Client: The target is the tRNA (N6-threonylcarbamoyladenosine(37)-N6)-methyltransferase TrmO from a Rhodospirillaceae bacterium.

Target sequence: MPQTASVTYIGKIITPYQNTDQCPGQARPENGTCQIVVNEEFAPAIQGLKIGGHIQVLYWFNQADRTALQRIPKWSKNNEMRGVFSIRSPMRPNPIALSTVEIFAIDENILTVTSMDCIDGTPLLDIKPYINQLEK

Starting binder: GYIDFEDDPDAKLTVKNFYIIEVEGIWKTAINVYYRDKDGKVQLKGVYAKAKSLEELVKKIIEVLVELVQ

Co-folded model of the target and the binder:
Amino acid sequence: MPQTASVTYIGKIITPYQNTDQCPGQARPENGTCQIVVNEEFAPAIQGLKIGGHIQVLYWFNQADRTALQRIPKWSKNNEMRGVFSIRSPMRPNPIALSTVEIFAIDENILTVTSMDCIDGTPLLDIKPYINQLEK
Amino acid sequence: GYIDFEDDPDAKLTVKNFYIIEVEGIWKTAINVYYRDKDGKVQLKGVYAKAKSLEELVKKIIEVLVELVQ
């Protein structure tokens, strides 16, 4: 039997996108800003994050098709099926997304960051610091 | 929480989440701009820019905003 583990959503991401058709294909600074709302019980974990710092954000595409193992990527020019581990499709067995963003404001449990590629209310899983000299 | 243009069809743009920071001598901005295109449809444009001075940064922001309303 496959072994499983539980995760706890530690917050949510607030974006201007109400459905997947409105989302950009990737999180990019030129898409503006969004907010990360960390649940109050986890808010002490924000200590040490700095305005101007970069973070890696892990979030959950909770509307994804988790049965998908192969897809034709939207950027494909030859309609070739690819395994989902070879592309960044949100449709995958564990729809964990990863984005690197820059912090523009911190107000208690709310981070304002460069924009992400998800719908409003997307669950937050984790935040890690990004160190530019180590993560190229 | 975003401004909706449904109540004012004549509005050309609205700026939301306007942030300017300075980090180690580099000025940076990130803003959300909602504007109406030529067909009257509301679009979202993000603006991310950086410059070595605030004056230069503001000029870049204005250039983007002017392009959006032309």

Consultant: All structures and binding outcomes here are computed predictions, not experimental measurements.

Client: Does the N17E variant bind less or more avidly than the starting design?

Consultant: About equally, by prediction. Either side chain at this position on the binder's second strand only grazes target T33, so the added charge seems to matter little. The start remains the working design.

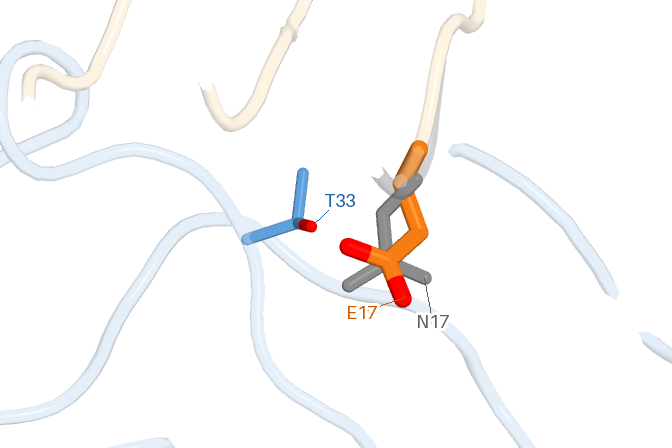
N17E near target T33, with the old side chain gray, the new one orange and target residues blue. Each close-up shows one of several predicted models, with close polar atoms joined by dashes; the text counts only contacts that most of the models share.

Client: Does Y19F/I21T/Y34N make it a weaker binder?

Consultant: Yes, it is predicted to be weaker, with no reliable placement on the target. In the working design, binder Y19 rests against target F104, A105 and T112, I21 against target I51 and F104, and Y34 brushes target P16. Polar threonine may suit that greasy patch poorly, but no replacement is tested alone.

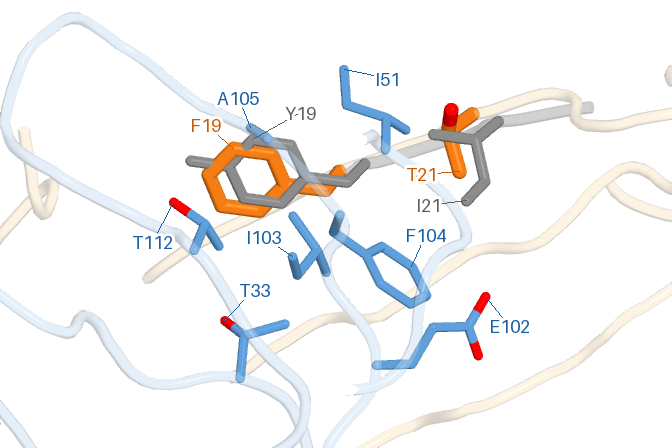
Y19F and I21T with target I51, F104, A105 and T112.

Client: Would L13I be a step backward?

Consultant: More like standing still, in the predictions. Neither isomer in this binder loop keeps contact with the target, and L13 stays.

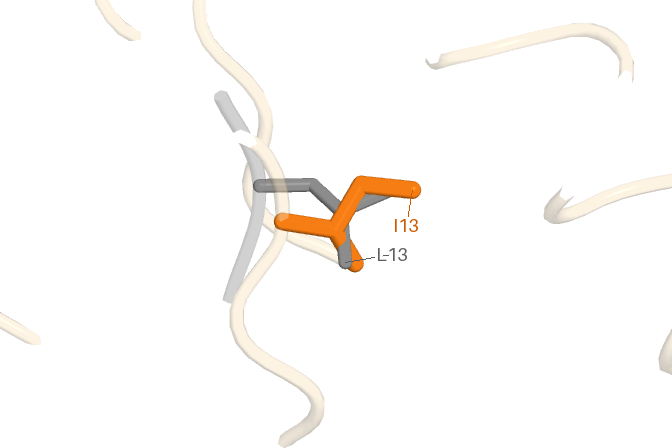
L13I, with no target residue close enough to draw.

Client: Does G46Y bind less or more avidly?

Consultant: Less avidly, the model predicts, and its position becomes uncertain. G46, on the binder's fourth strand, skims target E30, N31 and G32. Glycine probably allows a close approach that a bulky ring obstructs.

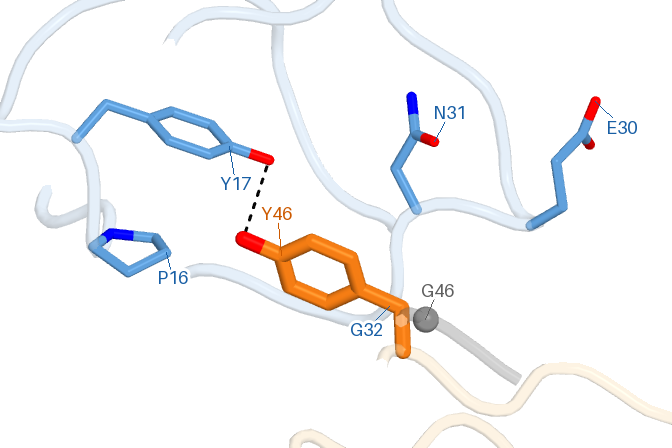
G46Y with target E30, N31 and G32.

Client: Does D10T/F18L/I31G weaken binding?

Consultant: No, predicted binding is far stronger, and this becomes the working design. Binder position 10, in a loop, and position 18, on the second strand, make no lasting target contact before or after. Position 31, on the third strand, still just grazes target G32 and T33. Binder N32 even loses a hydrogen bond to target T33, though it keeps the one to that residue's backbone. The contacts don't explain the gain, and no single replacement can take the credit.

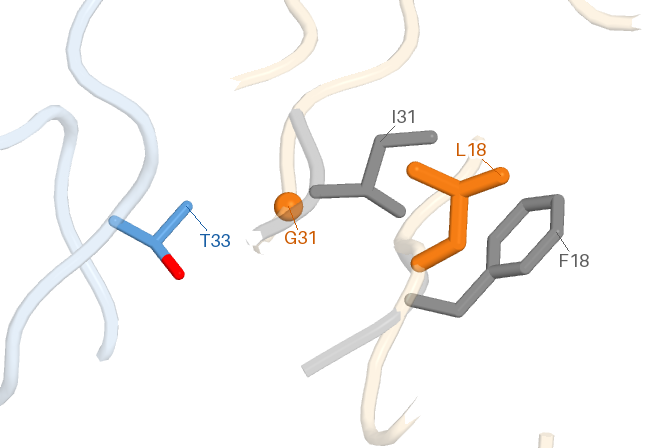
I31G and F18L with target T33.

Client: Would G31H/N32S/V47I be a step backward?

Consultant: Yes, predicted binding worsens greatly. Yet binder S32 keeps the hydrogen bond to the backbone of target T33, H31 still skims target G32 and T33, and I47, like valine, lightly touches target P29, E30 and G32. The cause is unclear from these contacts.

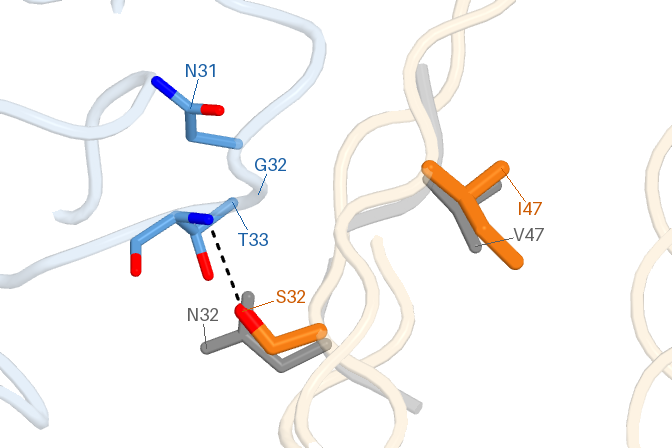
N32S and V47I with target N31, G32 and T33.

Client: Is I21N/Y34I/G46A less or more avid than the working design?

Consultant: Far less avid, by prediction, with no dependable binding arrangement. Binder I21 trades its hydrophobic fit against target I51 and F104 for a polar amide, Y34 loses its ring near target P16, and G46 gains a methyl beside target E30 to G32. Any of these could contribute.

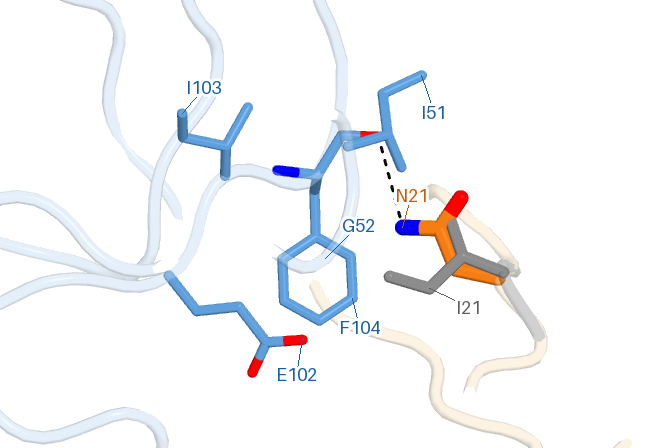
I21N with target I51 and F104.

Client: Does I21T/A30F/N32Y make it a weaker binder?

Consultant: Yes, much weaker in the model, which cannot settle on a placement. Binder I21 and A30 both normally lean on target F104, while N32 bonds to the backbone of target T33. Shrinking the first and putting rings at the others plausibly spoils the fit.

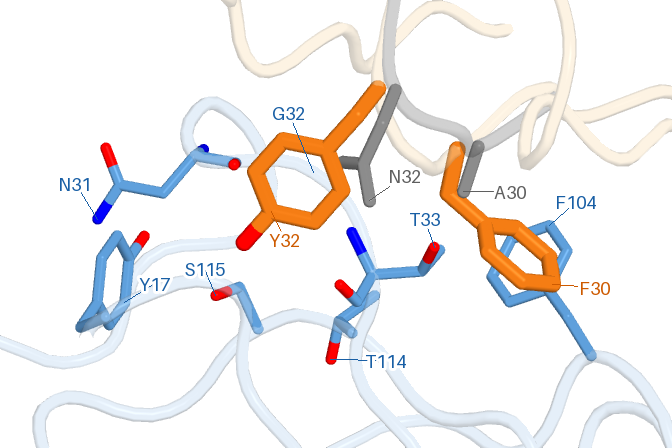
N32Y and A30F, with the variant laid onto the earlier design's pose, near target G32, T33 and F104.

Client: Would Y19F/V23T/G31A set the binder back?

Consultant: Yes, binding is predicted to worsen. Binder F19 keeps tyrosine's contacts with target F104, A105 and T112, while T23 still grazes target G52, and A31 target G32 and T33. Binder N32 even regains its lost hydrogen bond to target T33. None of this accounts for the decline.

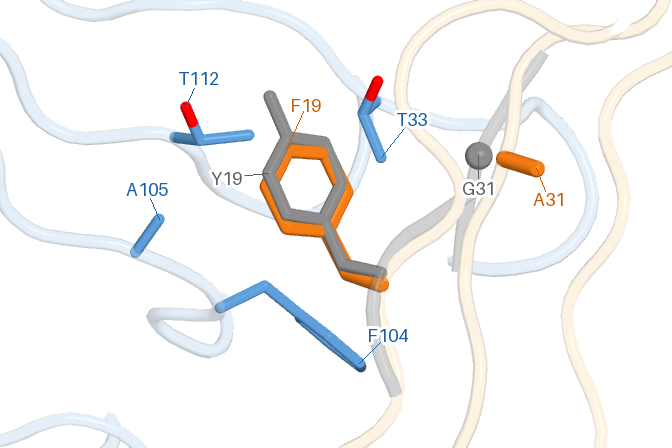
Y19F and G31A with target T33, F104, A105 and T112.

Client: Does A30V bind less or more avidly?

Consultant: Less avidly, according to the prediction. Alanine on the binder's third strand meets only target F104, whereas valine also reaches target G32, T33 and T114. But binder Y48 loses its contact with F104. The branched side chain appears to crowd its neighbor, so touching more of the target need not help.

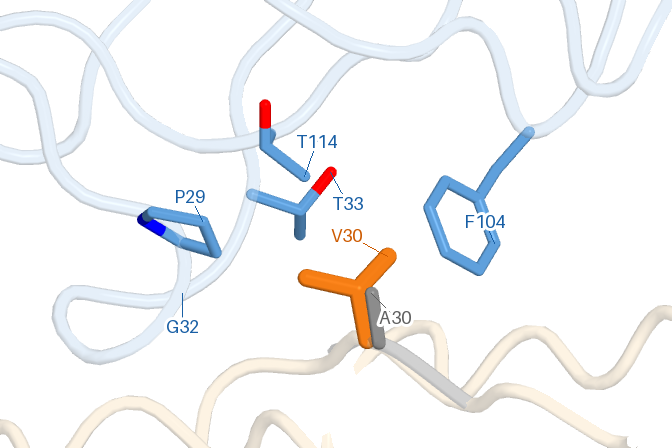
A30V with target G32, T33, F104 and T114.

Client: Does L44G weaken binding?

Consultant: Yes, predicted binding is weaker. Leucine on the binder's fourth strand lies against target P16, and glycine has no side chain to cover that nonpolar ring. The missing contact probably explains the loss, despite binder N32 recovering its extra hydrogen bond to target T33.

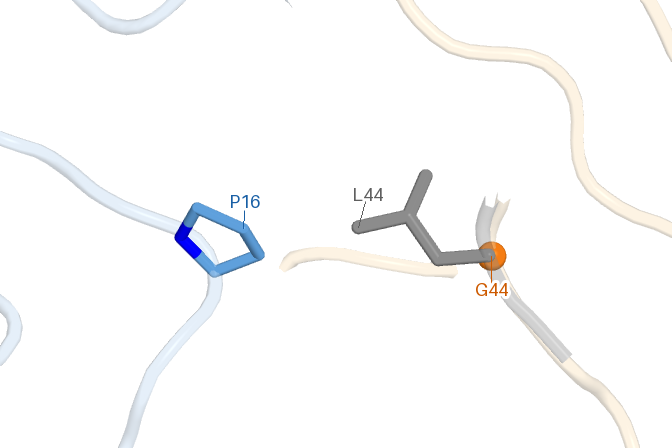
L44G with target P16.

Client: Would Y48L be a step backward?

Consultant: Yes, a large one in the predictions. Y48, on the binder's fourth strand, nestles against target P29, F104 and T114 and hydrogen-bonds to target E102. Leucine merely brushes target N31 and T114. It is hydrophobic, but apparently cannot replace the ring's broad surface and the hydroxyl's reach.

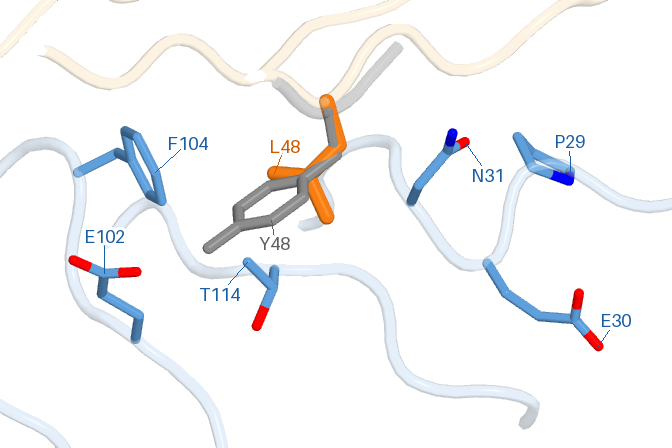
Y48L with target P29, N31, E102, F104 and T114.

Client: Does A30L/Y34E/Y48F bind less or more avidly?

Consultant: Far less avidly, the model predicts, and the binder shifts. Its L30 extends beyond target F104 to P29, G32, T33 and T114, while its F48 retains only target P29 and cannot hydrogen-bond to target E102. Binder E34 loses tyrosine's faint touch on target P16. This resembles the crowding with A30V, although the replacements share the blame in unknown proportions.

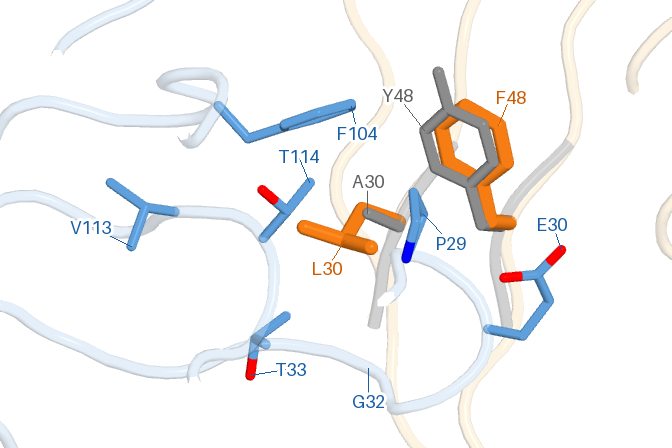
Y48F and A30L with target P29, G32, T33, F104 and T114.

Client: Does K28F/N32Q/Y48F make it a weaker binder?

Consultant: Yes, far weaker by prediction, with no trustworthy placement. K28, on the binder's third strand, normally lies against target F104 and forms a salt bridge with target E102. Phenylalanines at binder positions 28 and 48 can offer that carboxylate neither charge nor hydroxyl. Glutamine also lengthens the binder side chain that bonds to the backbone of target T33. Their separate effects are unknown.

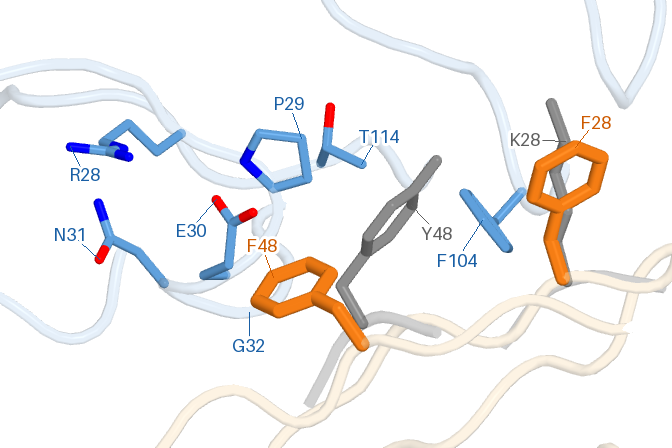
Y48F and K28F, with the variant laid onto the earlier design's pose, near target P29, F104 and T114.

Client: Would A30L/G31Q/G46I set the binder back?

Consultant: Yes, predicted binding falls sharply, and the binder's position is unresolved. All these replacements enlarge small binder residues: A30 against target F104, and the glycines near the target stretch from E30 to T33. Crowding is plausible, given how A30V and G46Y fare alone.

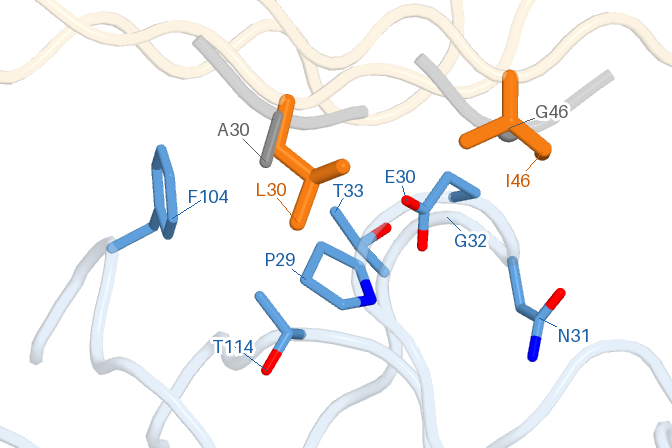
A30L and G46I with target E30, N31, G32, T33 and F104.

Client: Does K16V bind less or more avidly?

Consultant: More avidly, by prediction, and it becomes the working design. Neither residue at this position on the binder's second strand holds a target contact. Valine generally favors strands and may steady the fold, but that is only an inference.

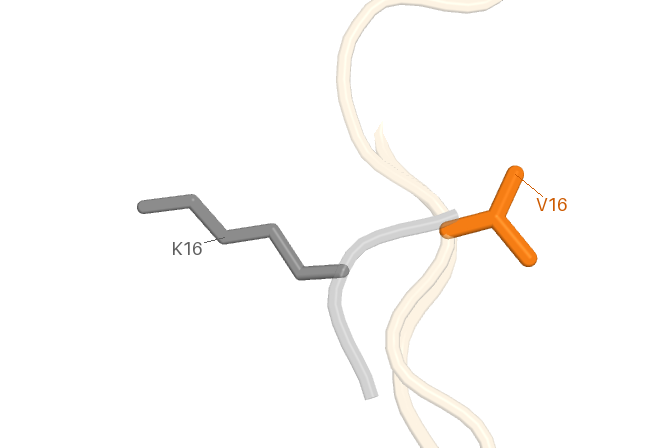
K16V, with no target residue close enough to draw.

Client: Does G1N weaken binding?

Consultant: Yes, the prediction is for weaker binding. The binder's first residue has no persistent target contact in either form, and binder N32 regains its extra hydrogen bond to target T33. The contacts leave this loss unexplained.

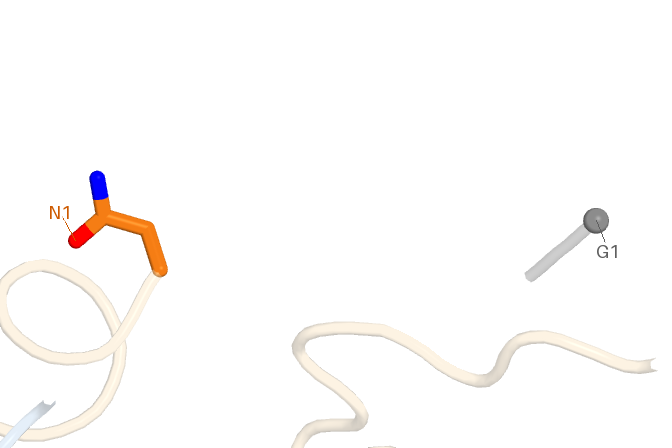
G1N, with the old binder laid onto the new pose and no target residue close enough to draw.

Client: Would V23A/N32D/Y34I be a step backward?

Consultant: Yes, predicted binding worsens greatly. Binder A23 still grazes target G52, and I34 loses tyrosine's slight contact with target P16. Binder D32 keeps the backbone hydrogen bond to target T33 and adds another to that residue. A partly buried negative charge could be costly, but this variant doesn't isolate it.

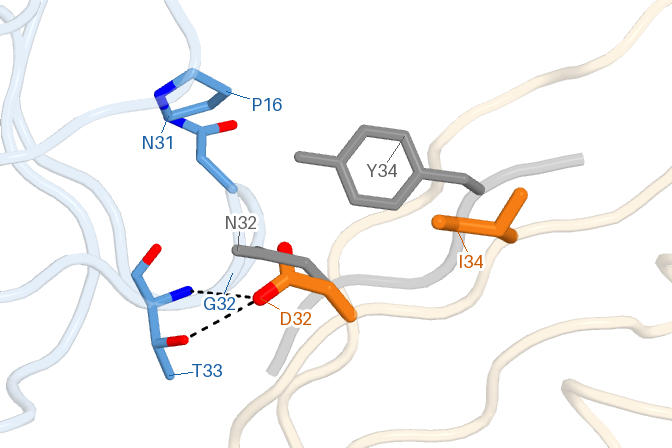
N32D and Y34I with target P16, N31, G32 and T33.

Client: Which design comes out best overall?

Consultant: The one carrying D10T/K16V/F18L/I31G, predicted to bind far better than the start, with a confidently modelled interface.

Final sequence: GYIDFEDDPTAKLTVVNLYIIEVEGIWKTAGNVYYRDKDGKVQLKGVYAKAKSLEELVKKIIEVLVELVQ

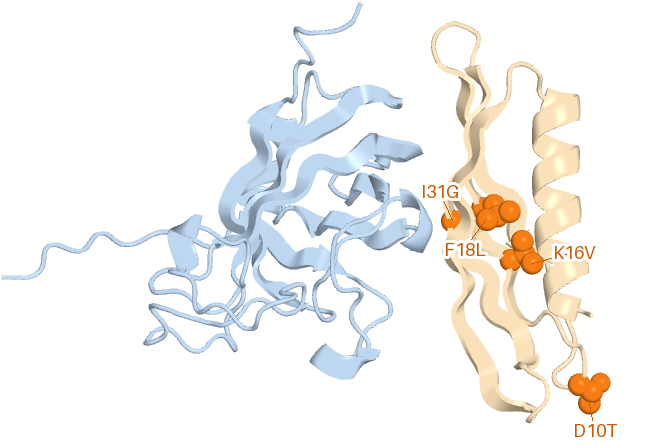
The final complex, with the target pale blue, the binder pale orange and side chains that differ from the start as orange spheres.

Client: What does this target want from a binder?

Consultant: The predictions favor surrounding target F104 with an aromatic residue at binder position 19, a hydrophobic one at 21, a small alanine at 30, lysine at 28 and tyrosine at 48. The last two also satisfy target E102. At the edges, they favor binder L44 covering target P16 and binder N32 bonding to the backbone of target T33. The evidence is firmest for binder A30, L44 and Y48, each replaced alone, while Y19, I21, K28 and N32 change only in combinations.

They disfavor bulk at binder positions 30 and 46, losing the tyrosine at 48 and stripping the side chain from 44. An extra hydrogen bond to target T33 is no sign of improvement. The predicted gains come from replacing residues with little or no target contact, while the side chains that carry the interface stay in place.